Side-chain changes in a minibinder against PBS lyase

A tryptophan on a helix is the landmark of this site on PBS lyase from Streptomycetaceae. Around it, helices and loops present arginines, a methionine, a histidine and several small residues to an 89-residue minibinder.

Target sequence: MGTVLGGMRNVRWHELQHAYGSASQVPGMLSRVAWGDGPTAGDALDELARWIGAPAVFDATVAAVPFLWELAGTETVKDRAGVLDLLTTILAAGHAEHPEWTRAAHEAVAEGRPTAVRLAVGTSSPPHTDPVREAAARLLTALDGHGCPACPAPKG

Starting binder sequence: SMSLEEILDAAYELAQRIEDPEMSLDAQDWVDFASEELAKLRRAGASPKELEAYKEFAQDMLFVIGQEAEDEEDKRIAEELVEEVEKVN

Here is the predicted structure of the unmutated complex.
Amino acid sequence: MGTVLGGMRNVRWHELQHAYGSASQVPGMLSRVAWGDGPTAGDALDELARWIGAPAVFDATVAAVPFLWELAGTETVKDRAGVLDLLTTILAAGHAEHPEWTRAAHEAVAEGRPTAVRLAVGTSSPPHTDPVREAAARLLTALDGHGCPACPAPKG
Amino acid sequence: SMSLEEILDAAYELAQRIEDPEMSLDAQDWVDFASEELAKLRRAGASPKELEAYKEFAQDMLFVIGQEAEDEEDKRIAEELVEEVEKVN
Repeated sequence: MGTVLGGMRNVRWHELQHAYGSASQVPGMLSRVAWGDGPTAGDALDELARWIGAPAVFDATVAAVPFLWELAGTETVKDRAGVLDLLTTILAAGHAEHPEWTRAAHEAVAEGRPTAVRLAVGTSSPPHTDPVREAAARLLTALDGHGCPACPAPKG
Repeated sequence: SMSLEEILDAAYELAQRIEDPEMSLDAQDWVDFASEELAKLRRAGASPKELEAYKEFAQDMLFVIGQEAEDEEDKRIAEELVEEVEKVN
């Protein structure tokens, strides 16, 4: 297991918000996704979804998305499909009073498209492929069809 | 120099001193998770690469706890603990 979540130190989480207050709890949940077993990672992803992705996104969401992409690309993470589904949830969410957070969060999700493409095509047919490949495919479909007032118009 | 176990004990004390009760409990839970992961690594026999990954994880945790600490001395202690993790072999 190499260095995962490098760069969390570069974020001032205490200055950011999520649905329930200070975003200082976000790095701990990301760590549980990175290091936890399947149930632990799943529970942490459920918490993250409530805090930064459903129904609303926040500036903490913007800061978290690059780490979610790092986790999605990390083969030791036990619930990578759940990570990708959280990214899809973020892309579907917004914050009506903060279009700048909405735009930044959606742009951050879109920046990981190459990772989603790699995961959707897979590298081996028999093991591990269906849930992660399916989740990546759903995210790519959402990215291809994405259109919201805060974001660039979808390509025609 | 401190062992990882001693560093985690100190981290737990820092977490307990966070004034906001919800943040304090969340930090304590994070340190407890870190201690469980260390115990797993000790039982399995960590490779040098696994140890370095754990050290990075512990340093990230300590940094965030230091951001949450309201007391300047506790912030300084968190910074020192980050440096102590680096020294662990």

All structures and binding effects here are computed, and would need experiments to confirm them. The binder meets the target with its second and third helices. Each variant makes one change to the incumbent, the best design so far, and is compared with it.

Is binding preserved with D to W at position 60? In the starting binder, this third-helix aspartate touches target M8 and forms a salt bridge with target R9. No, predicted binding is greatly reduced. The variant has no reliable modelled placement, perhaps because tryptophan is too bulky for the space.

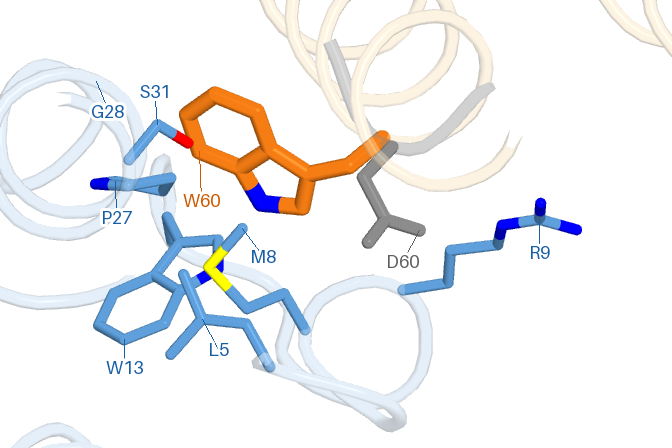
D to W at position 60 is laid onto the earlier pose, with the old side chain gray, the new one orange and target residues, including M8, R9 and W13, blue. The close-ups each come from a single predicted structure, whose polar contacts are dashed; the discussion ignores those that don't recur across predictions.

True or false: D to P at position 29, where the second helix's backbone hydrogen-bonds to target R32, would favor binding. False; it is predicted to disfavor binding strongly. No convincing complex emerges. Proline lacks a backbone amide hydrogen and may distort the helix.

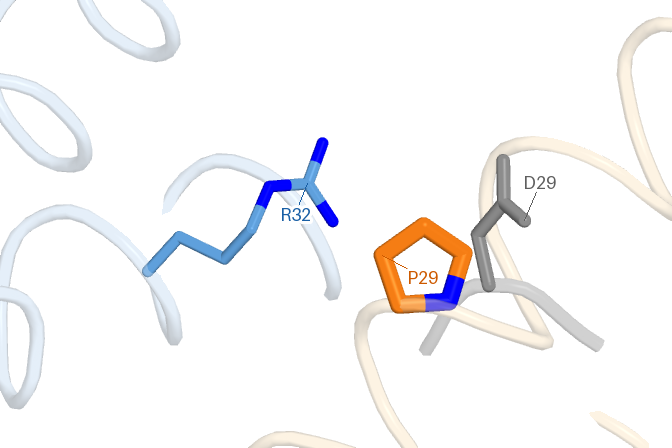
D to P at position 29 is shown beside target R32.

Is the binder worse after W to E at position 30, a second-helix residue lying against target P27, G28 and S31? Yes, it is predicted to bind far worse. Its placement becomes uncertain, probably because a flexible, charged glutamate cannot cover these small residues as a broad ring does.

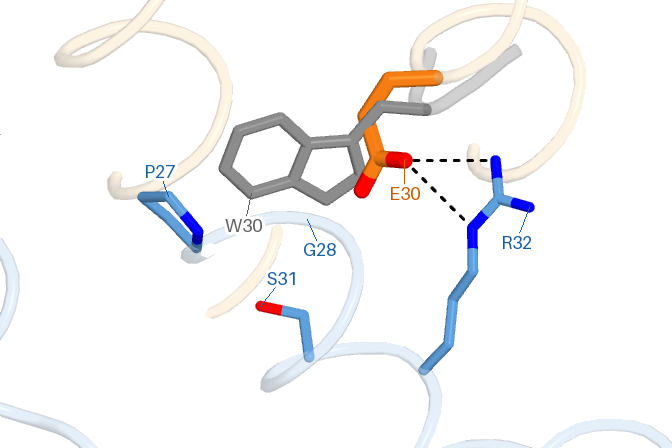
W to E at position 30 is shown with target P27, G28, S31 and R32.

Does F to E at position 63, where the third helix rests on target R9, make the binder stickier? Yes, it is predicted to be stickier, and this variant becomes the incumbent. E63 keeps the contact and adds a salt bridge to that arginine, the likely source of the gain. Elsewhere, binder M23, D26 and W30 reach target H14, S24 and M8 respectively. Binder Y54 and V64 leave target W35 and P27, and binder D26 loses its hydrogen bond to target Q25.

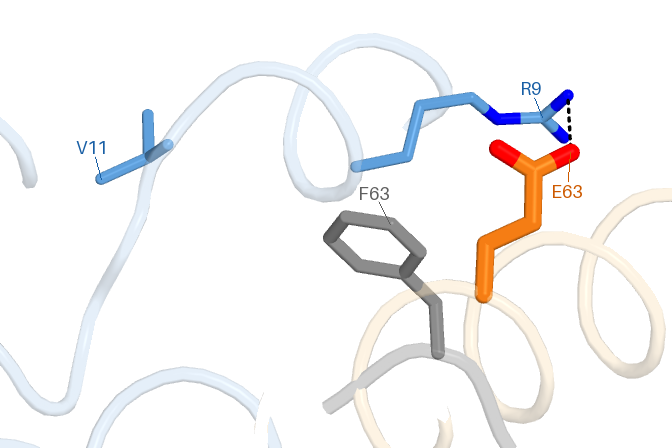
F to E at position 63 is shown with target R9 and V11.

If the incumbent acquires D to Q at position 29, whose backbone bonds to target R32, which way would binding move? Sharply downward, most likely. The modelling finds no dependable arrangement; the lost negative charge or the added length could be responsible.

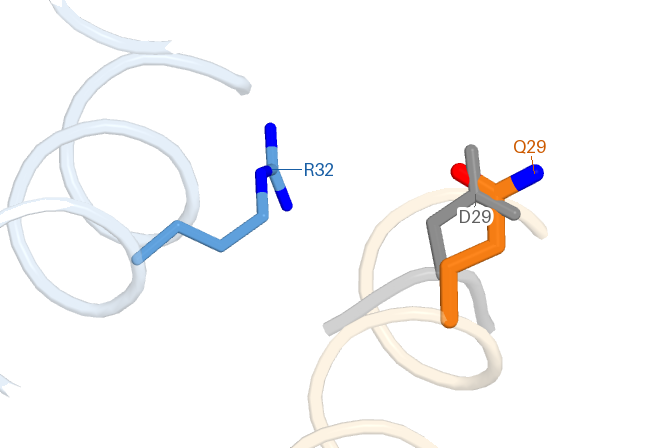
D to Q at position 29 is shown beside target R32.

True or false: E to W at position 63, replacing the glutamate paired with target R9, changes binding very little. False; predicted binding deteriorates. Tryptophan still touches the arginine but cannot form the salt bridge, which probably explains the drop. The surrounding contacts largely revert to the starting pattern.

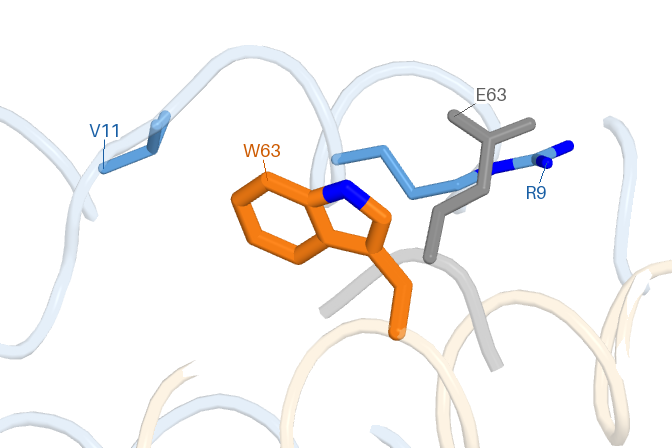
E to W at position 63 is shown with target R9 and V11.

Is binding preserved with D to N at position 29, the backbone partner of target R32? No, it is greatly reduced in the prediction. N29 makes no lasting contact, and the contacts recently gained by binder M23, D26 and W30 disappear, although binder V64 and E68 touch target P27 and S24 again. Asparagine is nearly aspartate's size, which suggests that charge matters here.

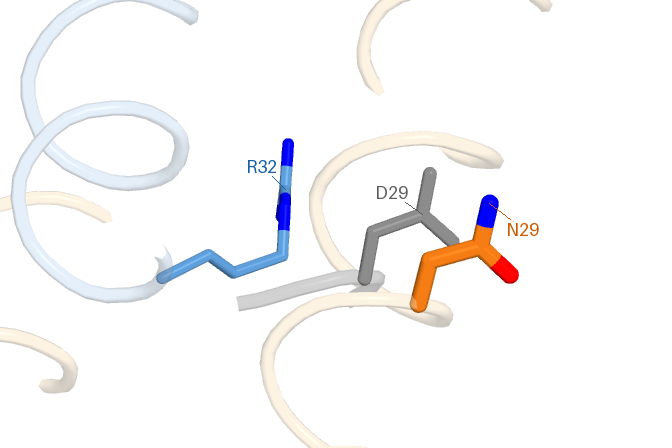
D to N at position 29 is shown beside target R32.

True or false: E to K at position 68, a third-helix residue now lying against target H14, would favor binding. False; it is expected to disfavor binding heavily. No trustworthy bound position is found. A positive charge may be unwelcome at this arginine-rich site.

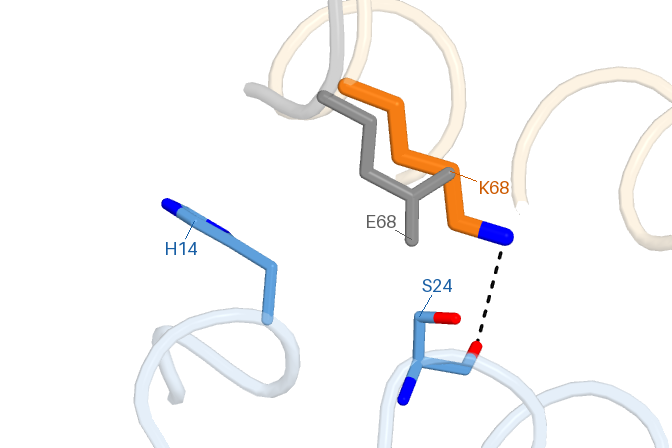
E to K at position 68 is shown with target H14 and S24.

Is the binder worse after D to E at position 26, where the second helix hydrogen-bonds to target S24 and touches target Q25? Yes, computed binding is far worse. E26 keeps the glutamine contact but loses the hydrogen bond, while binder F33 leaves target S31 and binder V64 meets target P27. Since the charge is unchanged, aspartate's shorter reach seems important.

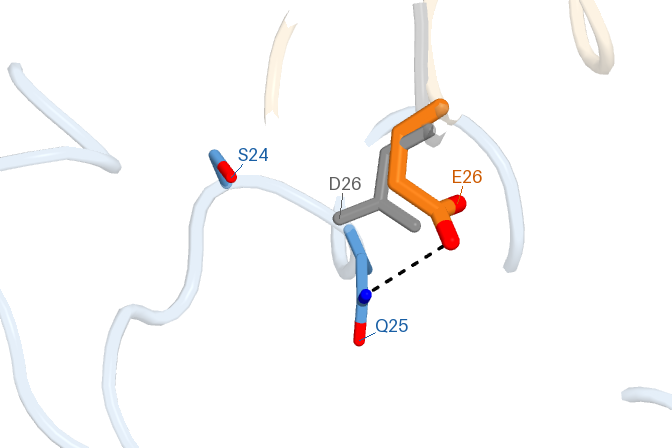
D to E at position 26 is shown with target S24 and Q25.

Does D to V at position 60, where aspartate now touches target R9 and forms a salt bridge with it, make the binder stickier? Yes, much stickier by prediction, and this variant becomes the incumbent, carrying E63 with it. Valine gives up the salt bridge and settles against target M8. A compact nonpolar group plausibly suits the methionine where tryptophan is too large, and binder E63 still pairs with the arginine.

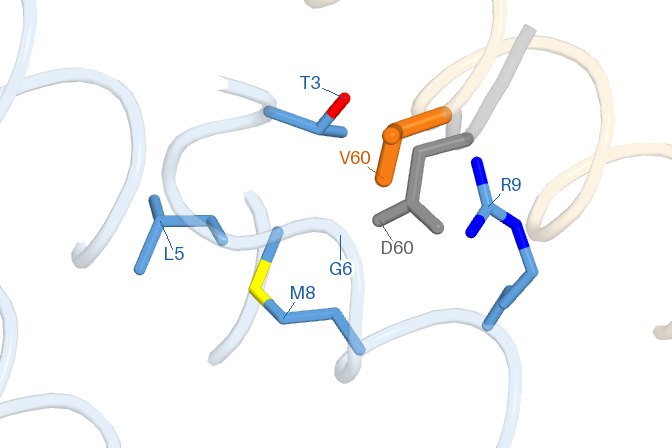
D to V at position 60 is shown with target L5, M8 and R9.

Which way would binding move with D to R at position 26, whose aspartate hydrogen-bonds to target S24 and the backbone of target Q25? Steeply downward, the prediction says. Arginine touches the glutamine but makes neither bond, again suggesting a need for a short hydrogen-bond acceptor.

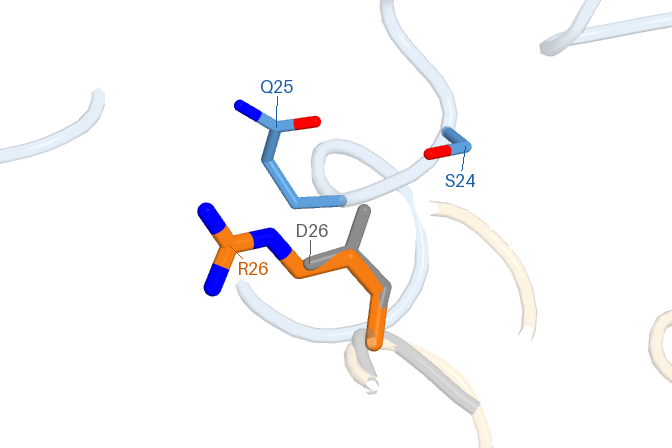
D to R at position 26 is shown with target S24 and Q25.

True or false: F to T at position 57, where the third helix presses on target S31 and the landmark W35, changes binding very little. False; modelled binding weakens. Threonine touches and hydrogen-bonds to the tryptophan but no longer reaches the serine. The new bond apparently cannot make up for the ring's broad surface.

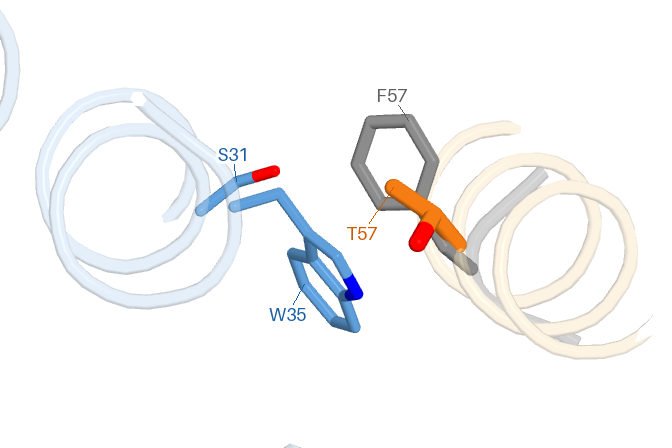
F to T at position 57 is shown with target S31 and W35.

Is binding preserved with E to Y at position 63, the salt-bridge partner of target R9? No, predicted binding falls a long way. Tyrosine lies against the arginine without pairing charges; binder F33 also loses target S31, while binder D26 gains a hydrogen bond to target Q25. Every aromatic residue tried here trails glutamate, pointing to charge as the advantage.

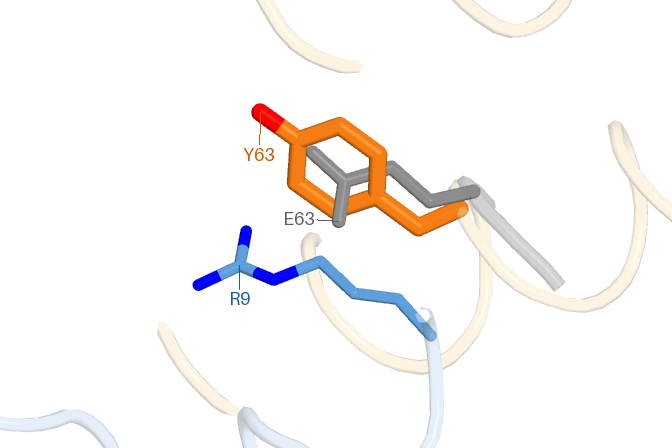
E to Y at position 63 is shown beside target R9.

True or false: L to E at position 25, a second-helix residue with no consistent target contact, would favor binding. False; predicted binding is essentially unaffected, and the incumbent stays. Glutamate does not engage the target either, which probably explains the tolerance.

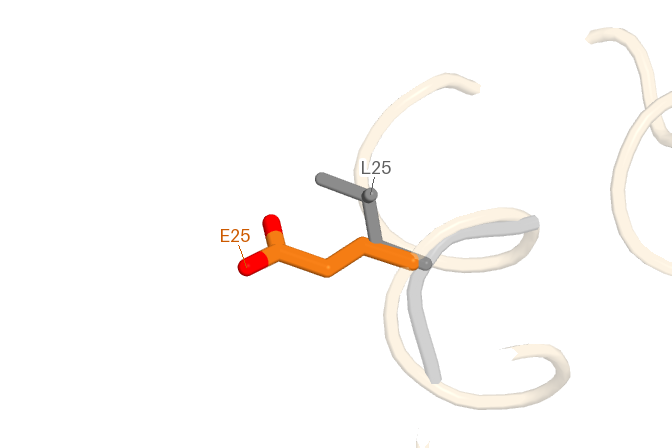
L to E at position 25 is shown with no target residue near enough to draw.

Is the binder worse after E to Y at position 68, where glutamate now only grazes target H14 and S24? No, it is predicted to bind better, and Y68 joins V60 and E63 in the incumbent. Tyrosine packs against both target residues and hydrogen-bonds to the serine's backbone. Its ring seems to fill space that glutamate leaves open.

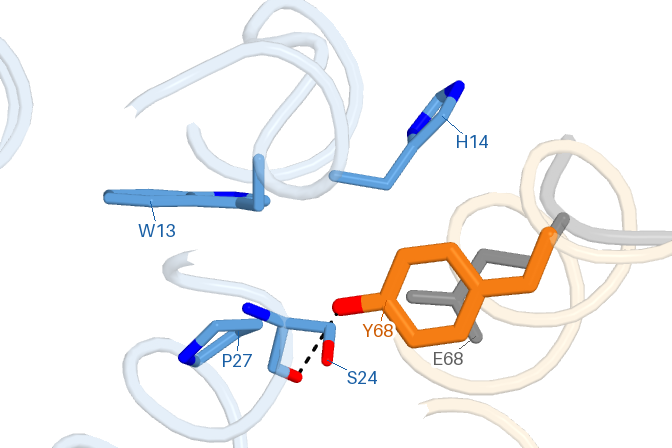
E to Y at position 68 is shown with target W13, H14, S24 and P27.

Does Q to Y at position 67, where the third helix hydrogen-bonds to the backbone of target R9, make the binder stickier? No, it is predicted to be less sticky, so Q67 stays. Tyrosine rests on target R12 instead, a contact that appears to be worth less than the lost bond.

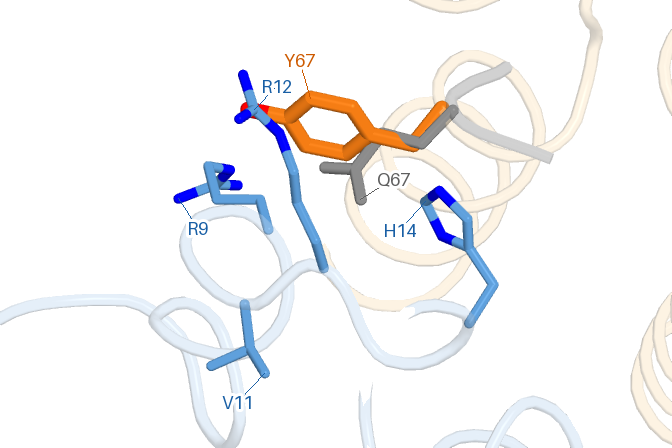
Q to Y at position 67 is shown with target R9, V11, R12 and H14.

The best design overall combines D to V at position 60, F to E at position 63 and E to Y at position 68. It is predicted to bind far better than the start, with a confidently modelled interface.

Final binder sequence: SMSLEEILDAAYELAQRIEDPEMSLDAQDWVDFASEELAKLRRAGASPKELEAYKEFAQVMLEVIGQYAEDEEDKRIAEELVEEVEKVN

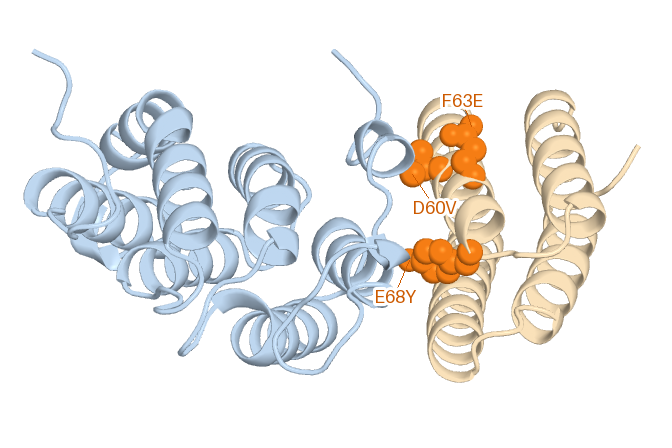
The final complex shows the target in pale blue and the binder in pale orange, with side chains that differ from the start as orange spheres.

The predictions favor a binder with an aromatic core: W30 over target M8, P27, G28 and S31, and F33 and F57 against target W35, although F33 is never varied. They also favor compact, nonpolar V60 beside target M8, acidic E63 at target R9, and the ring of Y68 against target H14 and S24. Hydrogen bonds appear best supplied by binder D26, to target S24 and Q25, and binder Q67, to the backbone of target R9. Binder D29 is preferred to every replacement tried, though the final contacts do not explain why.

In the binder, the predictions argue against trading the rings at 30 and 57 for smaller polar groups, lengthening the side chain at 26, or neutralizing 29. They likewise disfavor tryptophan at 60, aromatics at 63, tyrosine at 67 and lysine at 68.